Notebook on a three-helix minibinder against a bacterial cupin

The starting design is a 93-residue minibinder, and its target is a cupin from Gammaproteobacteria, shown as a sequence that may be one domain of the protein. Cupins are a large superfamily built around a small beta-barrel.

Target sequence: MQVSQITEHYLHLSAEGQFGALLPAATFWQELASGQHPQLEQGMLCSAFSFDAPWPSWERHPTGAELVLLLKGAATLILEQDGIESRQLLQQTGDFVLVPAGVWHTADPILDHNDLCTLLFFTPGAGTEHKARSL
Starting binder sequence: MEDEESFSSEGARRRAREILKRMKLVAQFFLRAQNRGELSDNAHEQKEAFVEIMEELLEEIEEIGEEEIAEEAEEYFEGAVELVEIMIEVLEQ

Structure prediction before any mutation:
């Protein structure tokens, strides 16, 4: 067992609550394209991403709730529910939001004293939808 | 004979549907990653890599000869690429 970086691997949590083998980010797309990892359609995928600009689109996950957790920097998570926009400030490492199933959300970084914002996600397997964001 | 031909046609549809599902998984995870911060100074290179993968999958579907599924795959591919292009345009504003 070795220490790994969450930004270099995806983790899959099955519907039964079991972790699979680590999925290296570097080969992930080719592995999916070749038909590997059909189990990713279900359960949840744990991933981490860094950004220094507003997200270009909204996301929603009709099949389940998503955890969004701050690892570095700060961000505003923006949710839209029933035509009402709400803004959730993530500024302390460990701050998180559970985004309900089907709720549109997007994010803006807050880069005062940091070059990047890093978020950790647990996202339902399949069914993610996107729509363009007006910035 | 007709059972064998029908079964063979059913097998082709199943294979084409499996590849289409694979296209959708690749695109879904790519779009999530790009939205969440993978688009960077090399966003056009990342788009080109994505398009190449998707084109290979579409070609596999087209070689099977199931026209209806191939049309669905092509529409999906075009929509996914359009989303990536919109994401890049928004980020470059």
């Amino acid at each position: 067992m070795q220490v790994s970086q969450i930004t270099e691997h995806y983790l899959h949590l099955s519907a039964e609550g079991q972790f699979g083998a680590l999925l290296p980010a570097a080969t992930f797309w080719q592995e999916l394209a070749s038909g590997q990892h059909p189990q990713l359609e279900q359960g949840m995928l744990c991933s981490a991403f860094s950004f220094d600009a507003p997200w270009p689109s909204w996301e929603r996950h009709p099949t389940g709730a998503e955890l969004v957790l701050l690892l570095k920097g700060a961000a505003t998570l923006i949710l839209e529910q029933d035509g009402i926009e709400s803004r959730q400030l993530l500024q302390q490492t460990g701050d998180f939001v559970l985004v309900p199933a089907g709720v549109w959300h997007t994010a803006d970084p807050i880069l005062d004293h940091n070059d990047l914002c890093t978020l950790l996600f647990f996202t339902p397997g399949a069914g993610t939808e996107h729509k363009a964001r007006s910035l | 004979m007709e059972d064998e031909e029908s079964f063979s046609s059913e097998g082709a549809r199943r294979r084409a549907r499996e590849i289409l599902k694979r296209m959708k998984l690749v695109a879904q995870f790519f779009l999530r990653a790009q939205n969440r911060g993978e688009l960077s100074d090399n966003a056009h290179e990342q788009k080109e890599a994505f398009v190449e993968i998707m084109e290979e999958l579409l070609e596999e579907i087209e070689e099977i000869g199931e026209e209806e599924i191939a049309e669905e795959a092509e529409e999906y591919f075009e929509g996914a690429v359009e989303l990536v292009e919109i994401m890049i345009e928004v980020l470059e504003q």

Helix 1 of the binder carries most of the modelled interface. Near its start, K21 forms a salt bridge with the target's E41, and R22 and V26 lie against the target's L32. F29 sits among the target's F28, W29, L32, L40 and L45. Further along, R32 reaches the target's T123, T128 and the backbone of P124 and G125, N35 hydrogen-bonds to S57 and E59, and R36 forms salt bridges with E59 and E66. Helix 3 adds an edge contact through I86, M87, V90 and L91, mostly around the target's P56. Structures and outcomes here are all computed; nobody has tested any of these effects at the bench. Each variant is compared with the best design so far, called the baseline.

The first variant combines F29->N, K47->A and V90->I. In the baseline, F29 fills the greasy patch described above, K47 on helix 2 has no steady contact with the target, and V90 on helix 3 touches the target's P56 and L135. Introduced into the binder, these changes give an affinity that is predicted to be severely compromised, so the baseline stands. The model offers no reliable placement for the new side chains, so contacts cannot explain the drop. Swapping an aromatic ring for a small polar group in a greasy patch is a plausible cause, but the three changes are not separated.

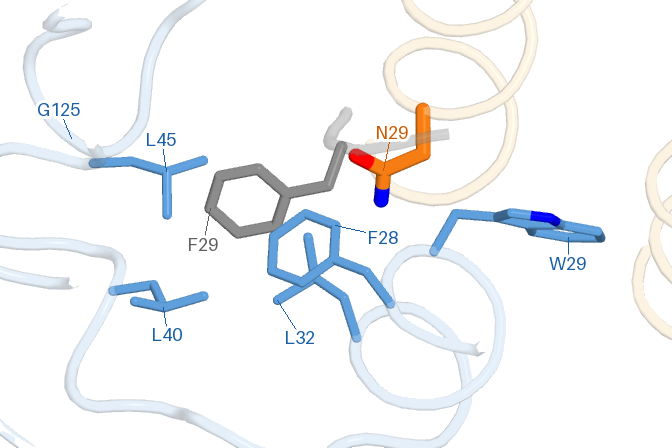
Close-up of F29->N, with the old side chain in gray, the new one in orange and the target's F28, W29, L32, L40, L45 and G125 in blue. Here and below, any dashes link polar atoms that lie close in one sampled model; the text goes by what most predictions agree on, which may be fewer bonds.

Next come R32->Y and R36->L, both on helix 1. R32 hydrogen-bonds to the target's T128 and to the backbone of P124 and G125. R36 lies over the target's F49, W55 and F121 while pairing with E59 and E66. If both changes go ahead, the baseline is expected to remain by far the better binder of the target, and it is kept. Y32 now meets the target's F49 and E59 and hydrogen-bonds to E66. L36 keeps its three greasy neighbors but, being uncharged, loses both salt bridges, which probably contributes to the fall.

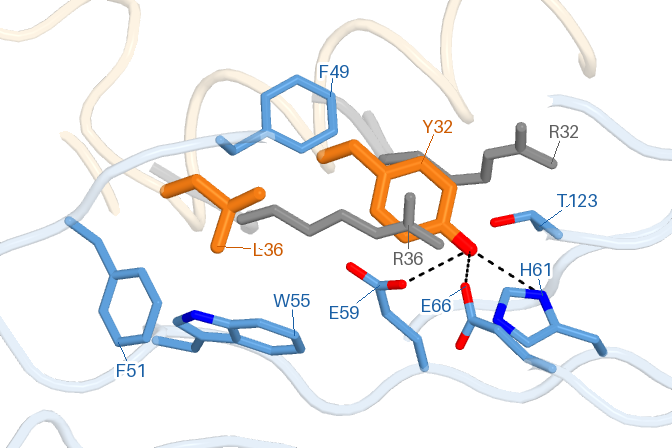
Close-up of R32->Y and R36->L, with the target's F49, F51, W55, E59, H61, E66 and T123.

This variant pairs L31->Y with N35->I, again on helix 1. L31 rests on the target's H130; N35 touches W55, S57 and H130 and hydrogen-bonds to S57 and E59. It is through L31->Y and N35->I that the binder is modified, and its affinity for the target is predicted to fall a long way. The baseline is unchanged. The whole pose shifts. Y31 still meets H130, while I35 sits against the target's F51, W55 and P56 without any hydrogen bond. Isoleucine cannot replace the polar contacts of asparagine, a likely part of the loss.

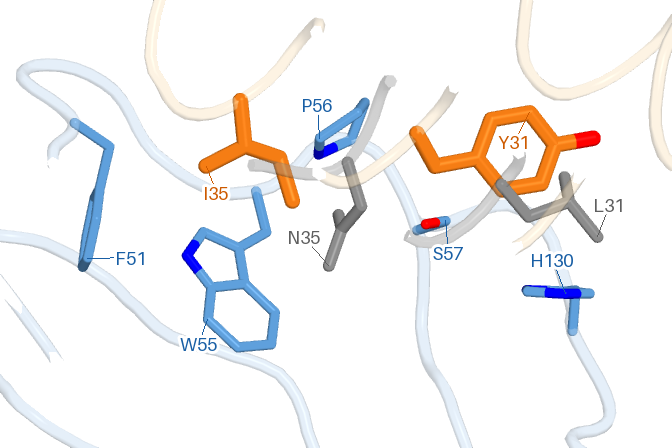
Close-up of N35->I and L31->Y, the old binder laid onto the new pose, with the target's F51, W55, P56, S57 and H130.

The changes here are K21->M at the start of the interface and E38->Y in the loop after helix 1. K21 has its salt bridge with the target's E41, and E38 leans on the target's F49. Benchmarked against the baseline, the K21->M, E38->Y variant is predicted to rank equally for binding, so it is not carried forward. M21 still covers E41 but without the charge pairing, and Y38 makes only glancing contact with the target's S50, F51 and D52. The K21 salt bridge may therefore add little, unless the other change offsets its loss.

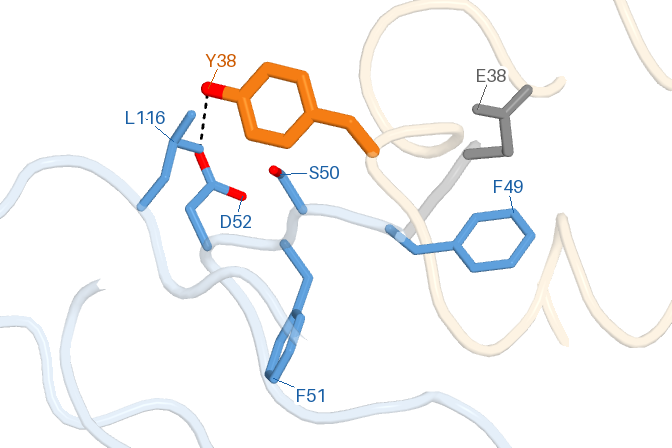
Close-up of E38->Y, with the target's F49, S50, F51, D52 and L116.

Three changes follow: R32->L, E38->K and M87->K. R32 and E38 have the contacts already described, and M87 on helix 3 covers the target's P56 and H130. The effect of this trio on binding is predicted to be negative, and the baseline stays. L32 touches the target's E59, T128 and H130 but makes no hydrogen bonds. K38 gains a salt bridge with the target's D52, and K87 hydrogen-bonds to S57 and H130. These new polar contacts evidently do not compensate in the model; the loss of hydrogen bonding at position 32 is one candidate reason.

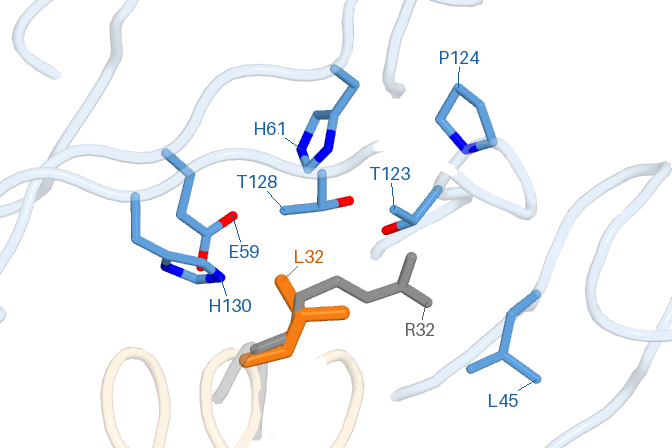
Close-up of R32->L, with the target's L45, E59, H61, T123, P124, T128 and H130.

Now V26->A and R32->S are made together on helix 1. V26 sits on the target's L32, and R32 still spans T123, T128 and the backbone of P124 and G125. If V26->A and R32->S are applied to the binder, binding is predicted to go up, and this variant becomes the baseline. A26 touches the target's L32 and A33. S32 hydrogen-bonds to the target's E59 and H130, with a further hydrogen bond from its own backbone to H130. A small polar residue may simply suit this spot better than a long one, though the two changes are not separated.

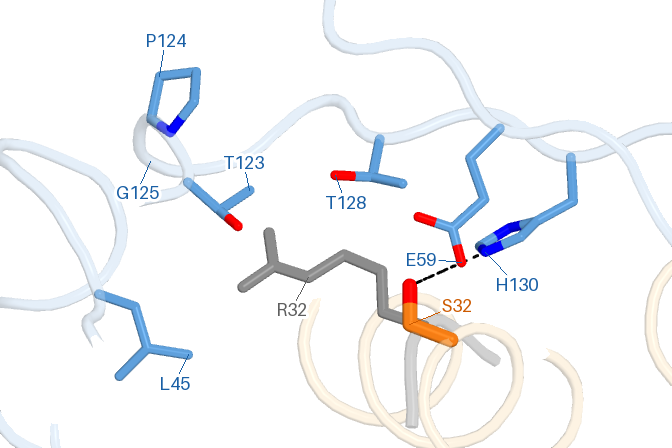
Close-up of R32->S, with the target's L45, E59, T123, P124, G125, T128 and H130.

On the new baseline, K21->R, L31->I and V90->I are tried. K21 pairs with the target's E41, L31 rests on H130, and V90 touches P56. Introduced into the binder, these changes give an affinity that is predicted to be conserved, and the baseline does not move. R21 loses its steady contact with the target, whereas I31 and I90 keep theirs with H130 and P56. The greasy swaps are close in size and character, which fits the flat result.

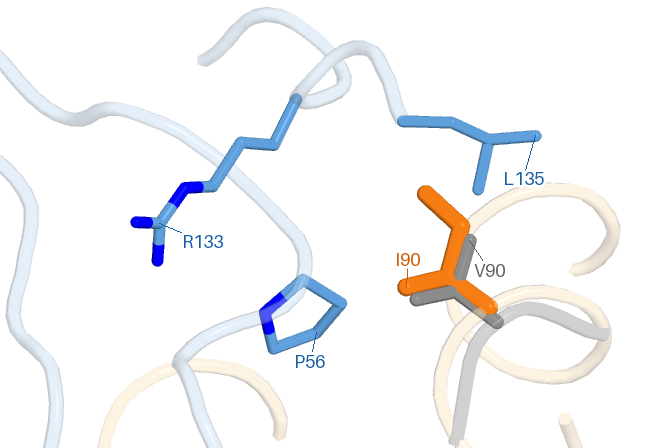
Close-up of V90->I, with the target's P56, R133 and L135.

Here N35->R on helix 1 is joined by Q46->G on helix 2. N35 lies by the target's W55 and S57, with hydrogen bonds to S57 and E59; Q46 only grazes the target's W29. If both go ahead, the baseline is expected to be the better binder of the target, and it remains in place. R35 forms a salt bridge with E59 and touches W55 and F121, but its hydrogen bonds to S57 are gone. The binder's neighboring R36 also loses its salt bridges with E59 and E66, perhaps because two arginines now compete for the same acidic residues.

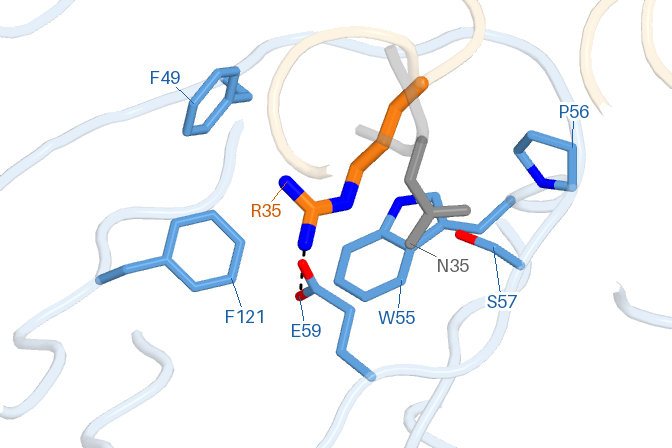
Close-up of N35->R, with the target's F49, W55, P56, S57, E59 and F121.

The next pair is Q28->E and N35->S. Q28 hydrogen-bonds to the backbone of the target's G127 and T128, and N35 has its bonds to S57 and E59. It is through these two changes that the binder is modified, and its affinity for the target is predicted to hold steady, leaving the baseline as it was. E28 repeats every contact of Q28. S35 touches P56 and keeps a hydrogen bond to S57, though not the one to E59. Both replacements stay polar, which may be why little changes.

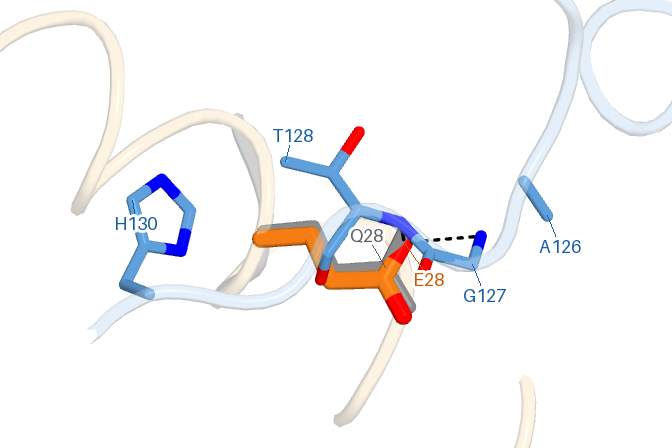
Close-up of Q28->E, with the target's A126, G127, T128 and H130.

S40->R in the loop and A49->Q on helix 2 come next. S40 has no steady contact with the target, and A49 just brushes the target's W29. Benchmarked against the baseline, the S40->R, A49->Q variant is predicted to rank equally for binding, and it is not kept. R40 hydrogen-bonds to the backbone of the target's A53, while Q49 lies against W29 and hydrogen-bonds to Q30. The contacts alone do not explain why these additions bring no gain.

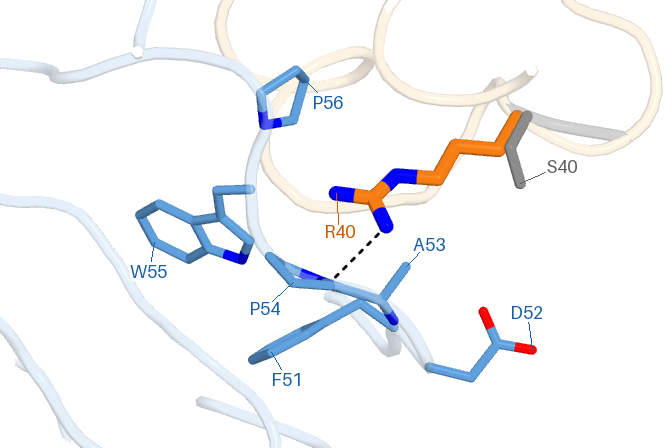
Close-up of S40->R, with the target's F51, D52, A53, P54, W55 and P56.

Q28->E and A49->Q now appear together with F29->H. In the baseline, F29 is surrounded by the target's Y10, F28, W29, L45 and F49; Q28 and A49 have the contacts just described. The effect of the three changes on binding is predicted to be positive, and the variant becomes the baseline. E28 and Q49 make the same contacts as before, while H29 touches only the target's F28 and L32. Histidine is smaller and more polar than phenylalanine yet still aromatic, which may suit a partly greasy site. Since the other two changes had each appeared in level variants, F29->H is a reasonable suspect, but it is never tested alone.

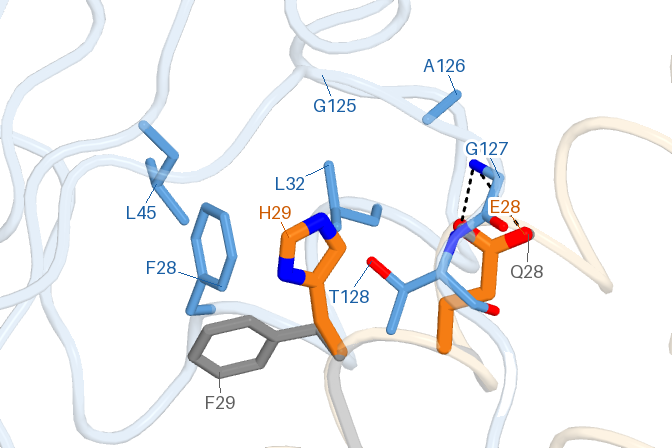
Close-up of Q28->E and F29->H, with the target's F28, L32, L45, G125, A126, G127 and T128.

K21->R and V90->I return, this time without a change at L31. K21 pairs with the target's E41, and V90 touches P56. If K21->R and V90->I are applied to the binder, binding is predicted to stay flat, and the baseline is retained. R21 still lies against E41 but without a steady salt bridge, and I90 adds L135 to its contact with P56. Both are conservative swaps, of charge and of greasy character respectively.

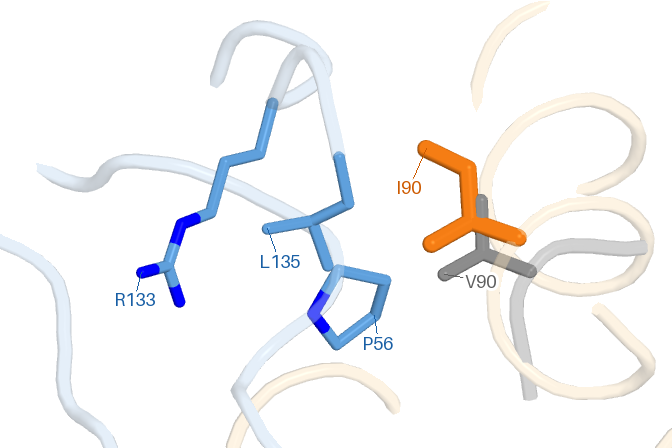
Close-up of V90->I, with the target's P56, R133 and L135.

This variant takes N35->S, E38->G and S40->R. N35 hydrogen-bonds to the target's S57 and E59, E38 hydrogen-bonds to Y10 and leans on F49, and S40 touches nothing steadily. Introduced into the binder, the three changes give an affinity that is predicted to be conserved, with the baseline unchanged. S35 holds its hydrogen bond to S57, G38 retains only a faint touch on F49, and R40 forms a salt bridge with D52. The new pairing may offset what glycine gives up, but the variant cannot show that.

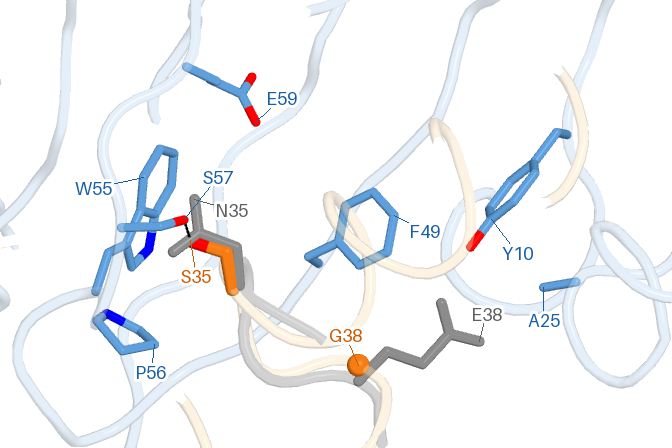
Close-up of N35->S and E38->G, with the target's Y10, A25, F49, W55, P56, S57 and E59.

K21->R and S40->R are then combined. K21 has its salt bridge with the target's E41, and S40 is free of steady contact. If both go ahead, the baseline is expected to be matched as a binder of the target, and it is kept. R21 preserves the salt bridge with E41, as its like charge allows, and R40 hydrogen-bonds to the backbone of A53. Once more, the added contact at position 40 brings no predicted benefit.

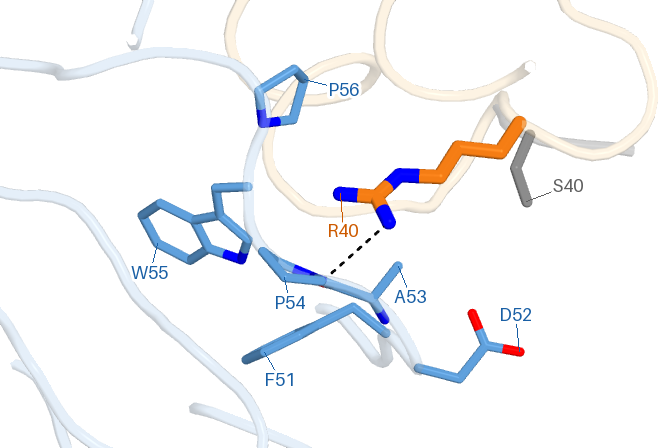
Close-up of S40->R, with the target's F51, D52, A53, P54, W55 and P56.

The changes are now E2->P in the loop before helix 1, plus L31->I and N35->S. E2 is clear of the target, L31 rests on H130, and N35 bonds to S57 and E59. It is through these changes that the binder is modified, and its affinity for the target is predicted to hold steady; the baseline carries on. P2 also stays clear, I31 keeps H130, and S35 touches P56 and hydrogen-bonds to S57. The retained S57 bond and greasy H130 contact fit the level result.

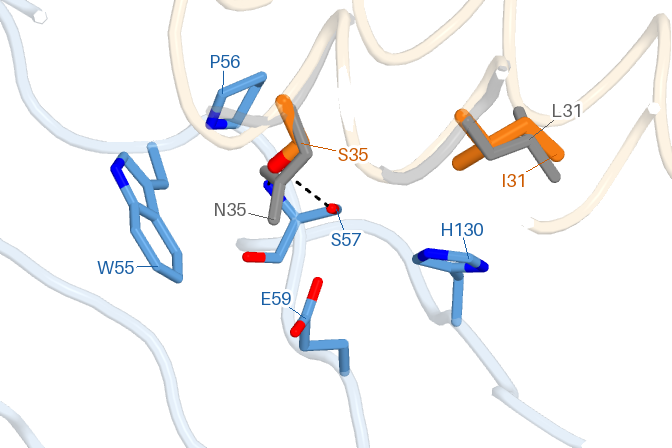
Close-up of N35->S and L31->I, with the target's W55, P56, S57, E59 and H130.

D3->N, S32->T and R36->K form the next variant. D3 has no steady contact, S32 hydrogen-bonds to the target's E59 and H130, and R36 pairs with E59 and E66 above F49, W55 and F121. Benchmarked against the baseline, this variant is predicted to rank equally for binding, so the baseline stays. N3 remains out of contact. T32 keeps the hydrogen bonds of S32 and also touches F49. K36 keeps its greasy neighbors and the E59 salt bridge but not the one to E66, so a positive charge here may matter more than arginine itself.

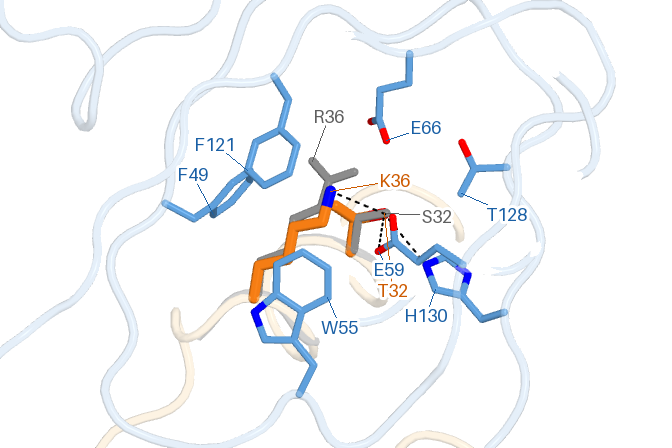
Close-up of R36->K and S32->T, with the target's F49, W55, E59, E66, F121, T128 and H130.

A26->V and S32->R restore two starting residues, and E38->G accompanies them. A26 touches the target's L32 and A33, S32 bonds to E59 and H130, and E38 bonds to Y10. The effect of the three changes on binding is predicted to be negative, and the baseline holds. V26 keeps both of its neighbors. R32 returns to T123 and T128 but gives up E59 and H130, and G38 has no steady contact. Losing the compact polar contacts at position 32 is a likely contributor, in keeping with the earlier gain.

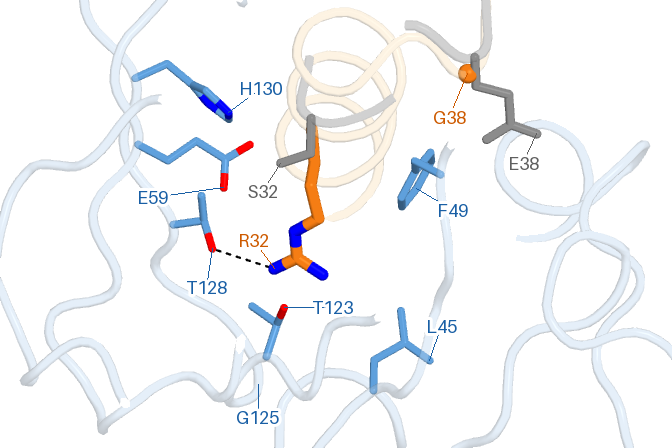
Close-up of S32->R and E38->G, with the target's L45, F49, E59, T123, G125, T128 and H130.

Last, F30->A on helix 1 is paired with F50->V on helix 2. Both phenylalanines lie against the target's W29. If F30->A and F50->V are applied to the binder, binding is predicted to go down sharply, and the baseline is kept. A30 and V50 still touch W29, but with far less surface and no aromatic ring, which probably weakens the grip on this tryptophan. Which phenylalanine matters more is not resolved.

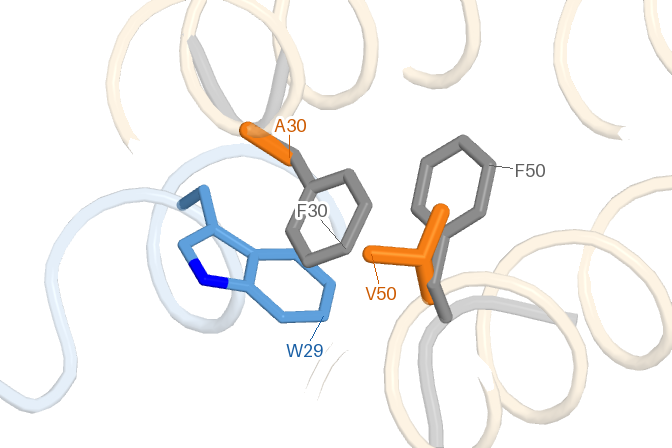
Close-up of F30->A and F50->V, with the target's W29.

The overall best is therefore the variant that brought in Q28->E, F29->H and A49->Q on top of V26->A and R32->S. It is predicted to bind better than the starting design.

Final binder sequence: MEDEESFSSEGARRRAREILKRMKLAAEHFLSAQNRGELSDNAHEQKEQFVEIMEELLEEIEEIGEEEIAEEAEEYFEGAVELVEIMIEVLEQ

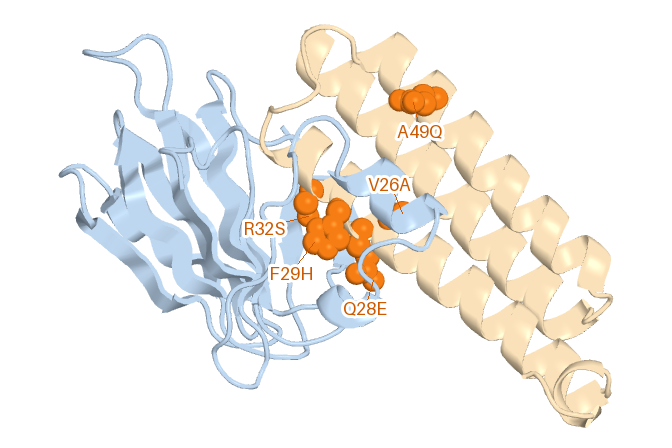
The whole final complex, with the target in pale blue, the binder in pale orange and the side chains that differ from the start as orange spheres.

Taken together, the predictions favor a binder whose first helix matches the target's polar and greasy patches in turn. Around the target's W29, they favor aromatic bulk at positions 30 and 50; shrinking both at once is costly. At position 36 they favor a positive charge facing E59: lysine is tolerated in place of arginine, while leucine appears in a much weaker variant. Position 35 wants a small polar residue that can hydrogen-bond to S57, as asparagine and serine do; the variants with isoleucine or arginine there both lose that bond and rank lower. Position 32 seems to want a small hydroxyl residue, serine or threonine, near E59 and H130, whereas arginine, leucine and tyrosine fare less well in combinations. Position 29 accepts histidine in the best design, while asparagine appears in a failed one. Glutamine or glutamate serves at position 28, and leucine or isoleucine at position 31 against H130. Positions 21 and 40 tolerate change with little predicted effect, so extra charge there is a poor place to look for gains. The main things to avoid are stripping the charge from position 36, losing the S57 hydrogen bond and thinning the aromatic cover over W29, with the caution that most of these changes were made in company.